Antibody Fv variants against a halobacterial ArsR family regulator

The target is an ArsR family transcriptional regulator from Halobacteria.

Target sequence: MHQLDERILEHLADDGWASPGTMSRHFRFTASEDRIEERCEELRDAGLLAPIYRGASMYELTTLGYLYLAGELDADSLPRRTVG

Starting Fv: VH: EVQLVESGGGLVQPGGSLRLSCAASGFYFRILNMNWVRQAPGKGLEWVGEIKSKRNSYTTHYAESVKGRFTISRDDSKNSLYLQMNSLKTEDTAVYYCARDNLGFYNDRLINLGLNPWGQGTTVTVSS VL: DIVMTQTPLSLSVTPGQPASISCKSSQSLLDSDGFNNLNWVLQKPGQSPQRLIYEASNRDSGVPDRFSGSGSGTDFTLKISRVEAEDVGVYYCMQYLSHPTFGQGTKLEIK

The two are predicted to dock like this:
């Protein structure tokens, strides 16, 4: 879990939907759009966020993502990520 | 781990004012509703009020016994909850607890599971 | 406000014996999903409150299985199958269907 990952999850919890593009332009973020996209894909694979519909560029926070932010999940209990 | 720690209690005269703080850690404070609950000496628990999360526009609600005298606020950037108590009365003497709404899930929806965790409490004594 | 009424207000129990606490609400605590919005909370001497049970019957992590909650709608019961010395304190029921309200508390003592 990277610090940027938590900023992404927090942003989605606050604003609902966002794309890597809109996040990269937001004052909360200093990371590039490409870097944010990479982290979003990892967070999606971990089940913490999902596209708002199949093929969408915008993401939303899942129920698991909310529970993570509420302190009800441990980062060590998240699904293992695969090297892609 | 999720923790809540109250501070700011003390001795104050009737008609005086006092501000309590509650420091939160271990969770993203902005997404959770927060509550104040008090307990007078030798008495039971009494809900004082709540403040909703940012998503719910920080809406506040108060028990009738404190409405107009107490104000709940929060500073999400400092992970802090506040209780401003004005026009204090002797019946406001109590231990004051902060408590967090607890989230669970059902059918991929968030649900409320009551109050968890509770803080350790801070004592307010209103006496001449 | 939803009024919560506990009985008894005081219990004195020999170690190893069962205890039972009743909680009644002035209106149904069932939500639209069919869950009862009731916590049982224990305050041990000199300590802050701690939740034992949520949704009337679900034990929190670390709560011994000798504690069980039951009931639905307006009538609820907390049972301790075999009381131990560490169980002393004041037990509160609390509804959270609306803003929280509490029963008067039941003081459990060992005798």
């Amino acid at each position: 879990m990277h610090q940027l990952d938590e900023r992404i999850l927090e942003h989605l919890a606050d604003d609902g939907w966002a794309s890597p593009g809109t996040m990269s332009r937001h004052f909360r973020f200093t990371a590039s759009e490409d870097r944010i996209e990479e982290r979003c894909e990892e967070l999606r694979d971990a089940g913490l966020l999902a596209p708002i519909y199949r093929g969408a560029s915008m993401y939303e926070l899942t129920t698991l993502g909310y529970l993570y932010l509420a302190g009800e999940l441990d980062a060590d209990s998240l699904p293992r990520r695969t090297v892609g | 781990e999720v923790q809540l720690v109250e501070s700011g209690g003390g001795l104050v005269q009737p008609g005086g004012s006092l501000r309590l703080s509650c420091a939160a850690s271990g969770f993203y404070f902005r997404i959770l509703n927060m509550n104040w609950v008090r307990q007078a000496p030798g008495k039971g628990l009494e809900w004082v009020g709540e403040i909703k999360s940012k998503r719910n526009s920080y809406t506040t609600h108060y028990a009738e016994s404190v409405k107009g005298r107490f104000t709940i606020s929060r500073d999400d950037s400092k992970n802090s909850l506040y209780l401003q108590m004005n026009s204090l009365k002797t019946e406001d003497t109590a231990v004051y607890y902060c408590a967090r709404d607890n989230l669970g899930f059902y059918n991929d929806r968030l649900i409320n599971l009551g109050l968890n965790p509770w803080g350790q409490g801070t004592t307010v004594t209103v006496s001449s | 406000d939803i009024v919560m009424t506990q009985t008894p207000l005081s219990l004195s129990v020999t170690p190893g014996q069962p205890a039972s606490i009743s909680c009644k609400s002035s209106q149904s605590l069932l939500d639209s999903d069919g869950f009862n919005n009731l916590n049982w909370v224990l305050q041990k001497p000199g300590q802050s409150p701690q939740r034992l049970i949520y949704e009337a019957s679900n034990r929190d992590s670390g709560v011994p299985d000798r504690f069980s909650g039951s009931g639905s709608g307006t009538d609820f019961t907390l049972k301790i199958s075999r009381v131990e010395a560490e169980d002393v304190g004041v037990y509160y029921c609390m509804q959270y269907l609306s803003h929280p309200t509490f029963g008067q508390g039941t003081k459990l003592e060992i005798k």

All structures and outcomes here are model predictions, so experiments might show something different.

The first mutant is heavy-chain Y28K (numbering is sequential along each chain). In the starting design, which is the current lead, Tyr28 in CDR-H1 lies against target Glu10, Asp14 and Leu69, hydrogen-bonds to Asp14 and shares a backbone hydrogen bond with Leu69. The mutation is predicted to destabilize the complex greatly. The model cannot place this mutant reliably, but the result suggests that a positive charge near two acidic residues is no substitute for the ring.

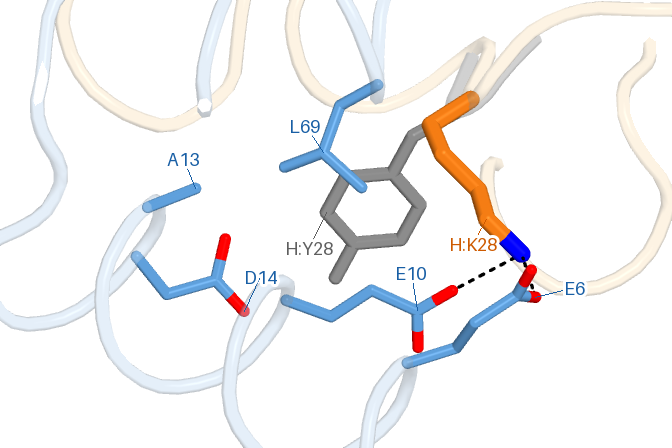
Heavy-chain Y28K, with the old side chain in gray, the new one in orange, and target Glu6, Glu10, Ala13, Asp14 and Leu69 in blue. Here and below, any dashes link polar atoms that lie close in one sampled model; the text counts only contacts that most of the models share.

Heavy-chain Y28F removes only the hydroxyl from the tyrosine that bonds to target Asp14. This is expected to hurt. Phe28 touches target Glu10, Ala13 and Leu69 and keeps the backbone bond, but loses Asp14, so the hydroxyl probably contributes alongside the ring.

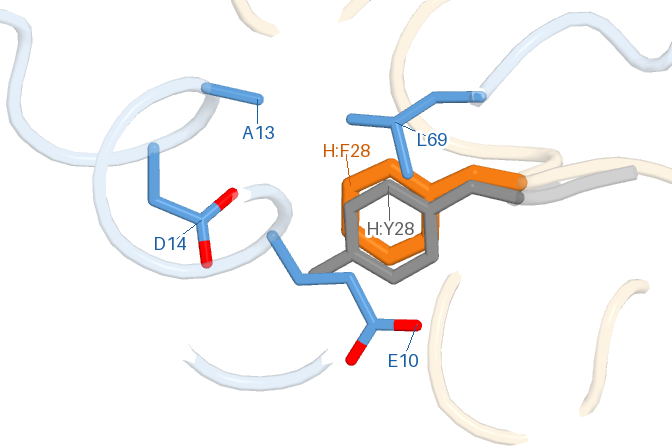
Heavy-chain Y28F with target Glu10, Ala13, Asp14 and Leu69.

Heavy-chain F27V shrinks the neighboring CDR-H1 residue, which rests on target Ala70. By the model, this mutant is less likely to bind. No dependable structure emerges, though valine may be too small to fill the space the ring leaves.

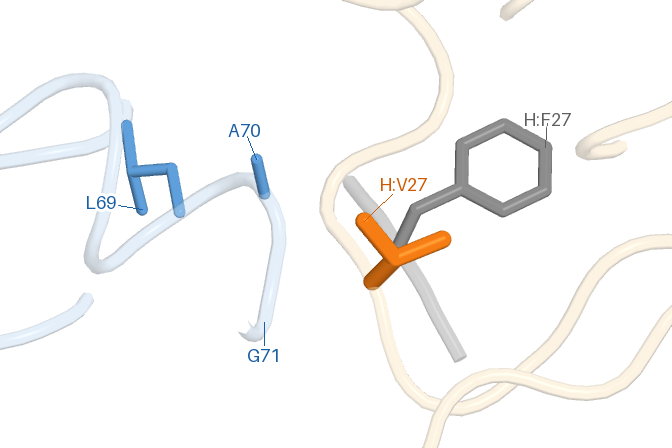
Heavy-chain F27V with target Leu69, Ala70 and Gly71.

In CDR-H2, heavy-chain R55M replaces an arginine that hydrogen-bonds to target Tyr66. Predicted binding is about the same, and the mutation is not kept. Met55 only grazes target Ala13 and Tyr66, which suggests that the hydrogen bond adds little.

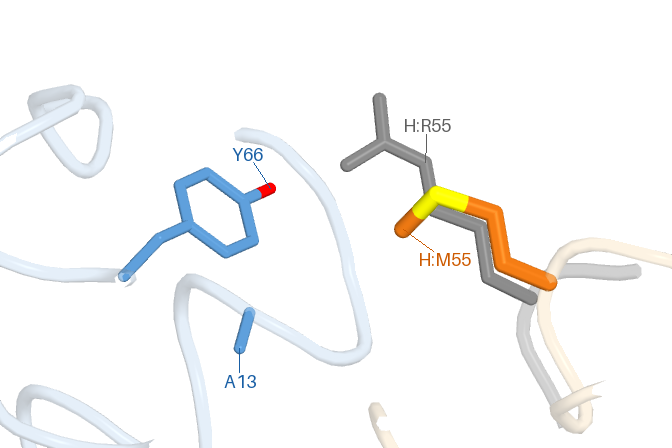
Heavy-chain R55M with target Ala13 and Tyr66.

Heavy-chain R30K alters a CDR-H1 arginine that forms a salt bridge with target Asp14 but also sits near target Arg28. The mutation is predicted to stabilize the complex, and this mutant becomes the current lead. Lys30 keeps the packing and salt bridge with Asp14 without the close approach to Arg28, so the gain likely comes from reduced repulsion between positive charges.

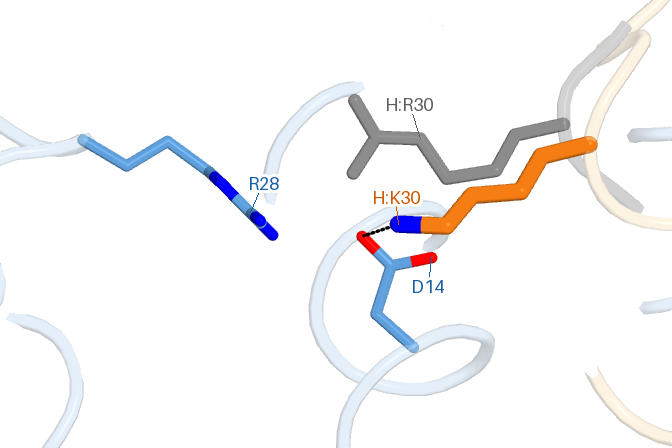
Heavy-chain R30K with target Asp14 and Arg28.

With Lys30 in place, heavy-chain F27T puts a small polar residue where phenylalanine meets target Ala70. The change is expected to hurt. Thr27 hydrogen-bonds to the Ala70 backbone, while heavy-chain Ile31 gains contact with that alanine and heavy-chain Arg55 bonds to target Tyr66. These additions apparently cannot make up for the ring, in keeping with the valine result.

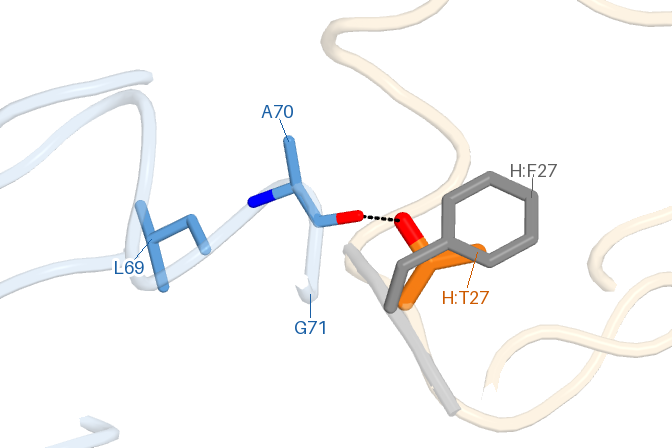
Heavy-chain F27T with target Leu69, Ala70 and Gly71.

Heavy-chain L103I reshapes a CDR-H3 leucine in light contact with target Leu67, Ala70 and Glu72. It is predicted to be roughly neutral, so the current lead stays. Ile103 sits more firmly against Leu67 and Ala70, but the two similar hydrophobic side chains seem to serve equally well.

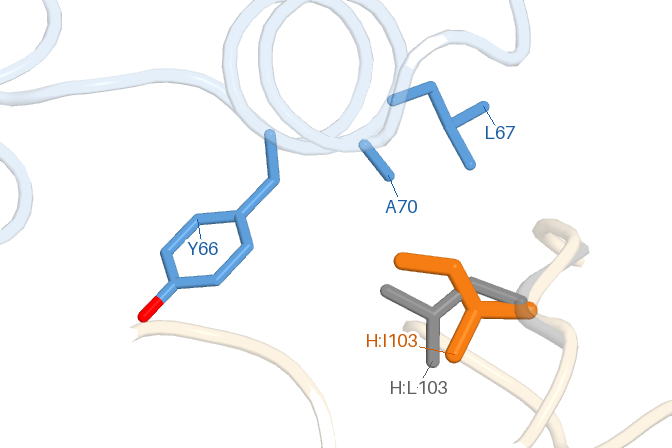
Heavy-chain L103I with target Tyr66, Leu67 and Ala70.

Heavy-chain L32I makes the same exchange in CDR-H1, where Leu32 leans on target Ala70. By the model, binding is about as likely as before, and leucine is retained. Ile32 preserves the contact, and heavy-chain Arg55 gains a hydrogen bond to target Tyr66. The site appears to tolerate different branching at the same size.

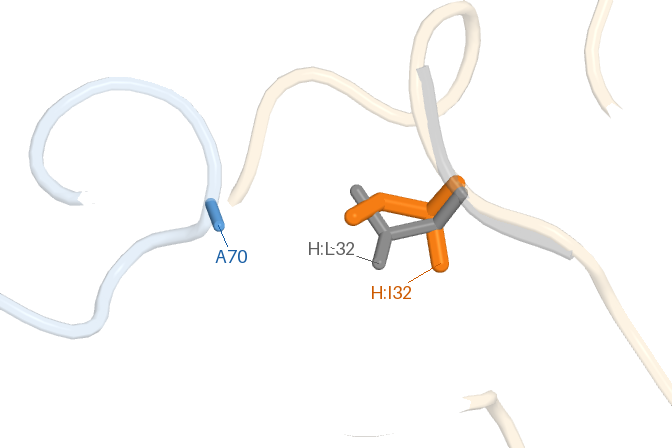
Heavy-chain L32I with target Ala70.

Heavy-chain R109Y replaces a CDR-H3 arginine that only brushes target Thr63. The mutation is predicted to destabilize the complex. Tyr109 makes the same faint contact, so the contacts do not explain the loss.

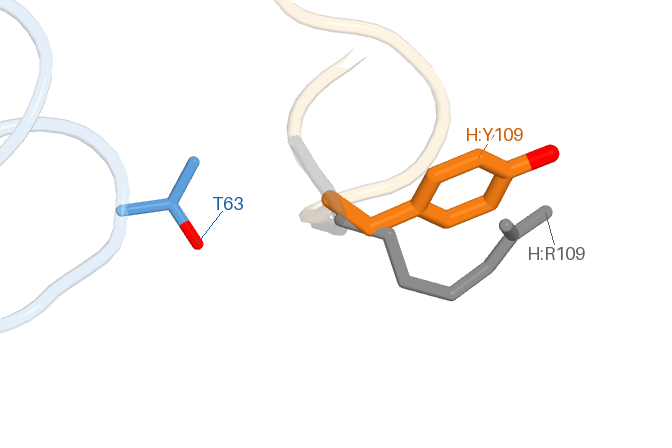
Heavy-chain R109Y with target Thr63.

Heavy-chain G26Y adds a large side chain to a CDR-H1 glycine just within reach of target Gly71. Little change in binding is expected, and the mutation is not carried forward. Tyr26 finds no lasting target contact, although heavy-chain Ile31 gains one with target Ala70. The ring probably lies outside the interface.

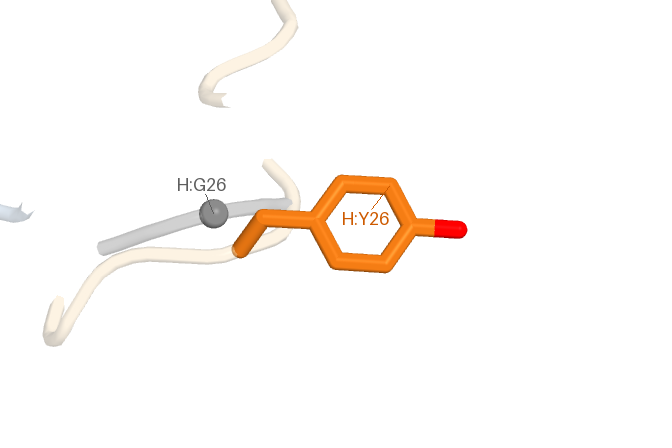
Heavy-chain G26Y, with no target residue close enough to draw.

Heavy-chain L103K introduces a charge where leucine skims target Leu67, Ala70 and Glu72. The model finds this mutant less likely to bind. The Fv docks differently, leaving Lys103 in marginal contact with target Thr63. Since isoleucine is tolerated, this position probably prefers a hydrophobic side chain despite the nearby glutamate.

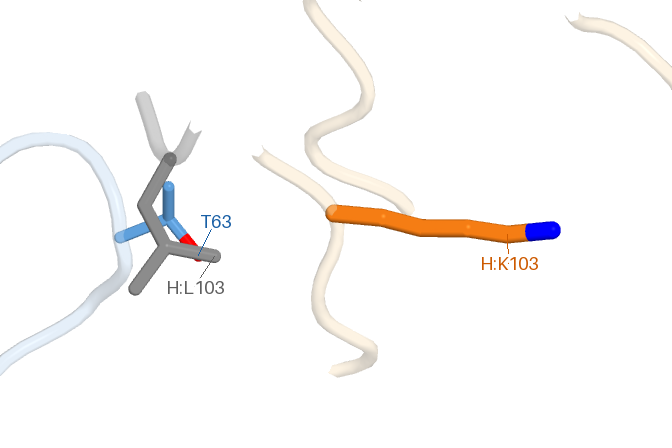
Heavy-chain L103K with target Thr63, the old binder laid onto the new pose.

Heavy-chain L32F enlarges the leucine that sits against target Ala70. This is expected to hurt badly. The model settles on no reliable arrangement for the complex. Given that leucine and isoleucine both fit, the space is likely too tight for an aromatic ring.

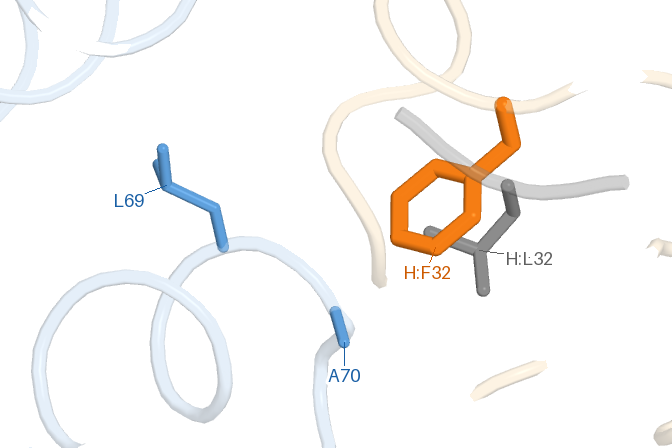
Heavy-chain L32F with target Leu69 and Ala70.

Heavy-chain R55K keeps the charge of an arginine that, in the current lead, hardly reaches target Tyr66. Predicted stability is essentially unchanged, and arginine stays. Lys55 touches Tyr66 just as lightly. Together with the methionine result, this suggests that little depends on the charge here.

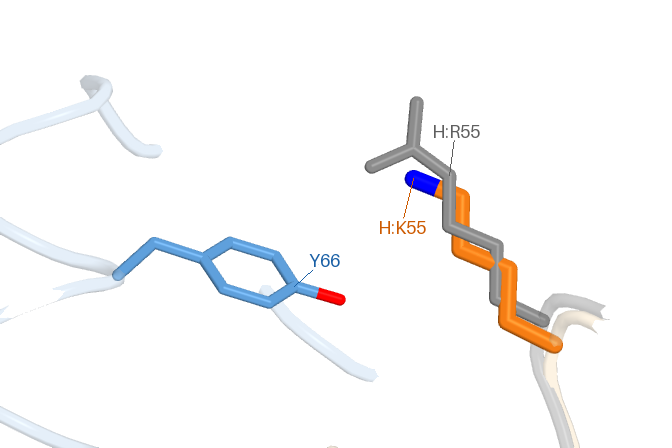
Heavy-chain R55K with target Tyr66.

Heavy-chain G104F places a ring on a CDR-H3 glycine in glancing contact with target Leu67. It is predicted to destabilize the complex. Phe104 makes no firmer contact, and heavy-chain Phe105 and Leu110 both lose their packing against Leu67. The added bulk, or the loss of glycine's backbone freedom, may shift the loop away from the target helix.

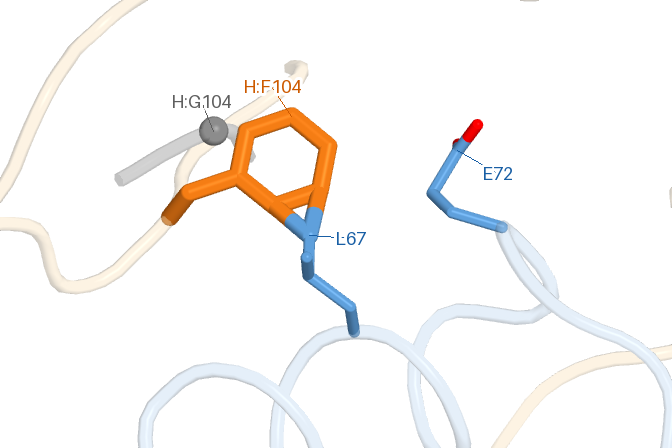
Heavy-chain G104F with target Leu67 and Glu72, the old binder laid onto the new pose.

Heavy-chain F105M exchanges the CDR-H3 ring lying on target Thr63 and Leu67 for an unbranched hydrophobic side chain. The mutation is expected to help and joins R30K in the current lead. Met105 touches the same residues, so the contacts alone give no reason, though a flexible side chain may fit the helix surface more easily.

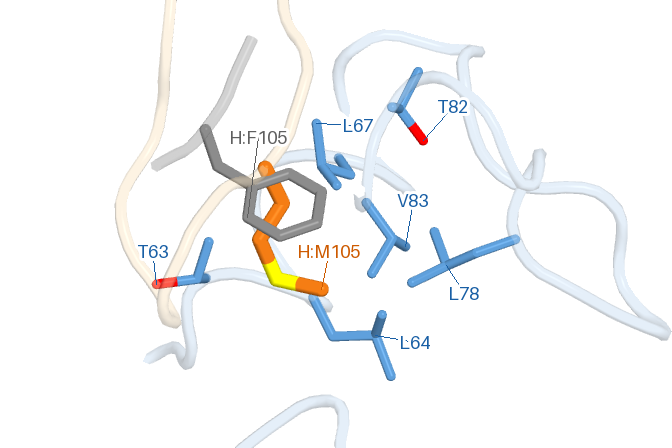
Heavy-chain F105M with target Thr63, Leu64, Leu67, Leu78, Thr82 and Val83.

Heavy-chain D101P replaces a CDR-H3 aspartate with no persistent target contact. By the model, this mutant is more likely to bind, and it becomes the current lead. Pro101 only grazes target Glu72, but heavy-chain Leu103 gains a backbone hydrogen bond to that glutamate. Heavy-chain Ile31 now rests on target Tyr66, while heavy-chain Met105 loses its packing against target Leu67. Proline may hold the loop in a favorable shape, and removing a negative charge near Glu72 may also contribute.

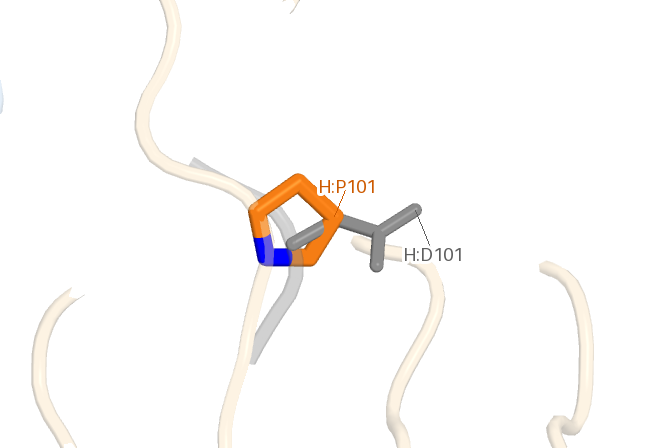
Heavy-chain D101P, with no target residue close enough to draw.

The best design in the series is heavy-chain R30K+D101P+F105M. It is predicted to form a far more stable complex than the starting design, and its interface is modelled with confidence.

Final Fv: VH: EVQLVESGGGLVQPGGSLRLSCAASGFYFKILNMNWVRQAPGKGLEWVGEIKSKRNSYTTHYAESVKGRFTISRDDSKNSLYLQMNSLKTEDTAVYYCARPNLGMYNDRLINLGLNPWGQGTTVTVSS VL: DIVMTQTPLSLSVTPGQPASISCKSSQSLLDSDGFNNLNWVLQKPGQSPQRLIYEASNRDSGVPDRFSGSGSGTDFTLKISRVEAEDVGVYYCMQYLSHPTFGQGTKLEIK

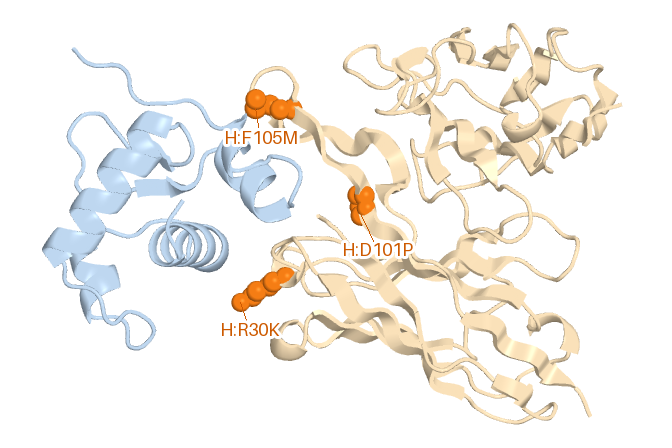
The whole final complex, with the target in pale blue, the binder in pale orange and the side chains that differ from the start as orange spheres.

The predictions favor a binder that covers the target's helical surface from Thr63 to Ala70, the following loop residues Gly71 and Glu72, and the helical patch at Glu10 and Asp14. Heavy-chain CDR-H1 and CDR-H3 carry this interface, with framework Val2 resting on target Gly71 and no steady light-chain contacts. In CDR-H1, the preferred residues are phenylalanine at 27, tyrosine at 28 for both its ring and its hydroxyl, and lysine at 30 to pair with target Asp14 while staying clear of target Arg28. Heavy-chain Ile31 and a leucine or isoleucine at 32 complete the hydrophobic cover around target Ala70.

In CDR-H3, the model favors proline at 101, an aliphatic side chain at 103, glycine at 104 and methionine at 105. Heavy-chain Arg100 and Asn102 make polar contacts with target Glu72, heavy-chain Asp108 bonds through its backbone to target Thr63, and heavy-chain Leu110 lies across target Thr63, Tyr66 and Leu67, though no mutant tests these positions. Heavy-chain positions 26 and 55 tolerate the substitutions tried. The heavy-chain changes the predictions disfavor are small side chains at 27, loss of the hydroxyl or ring at 28, lysine at 103, and aromatic rings at 32, 104 or 109.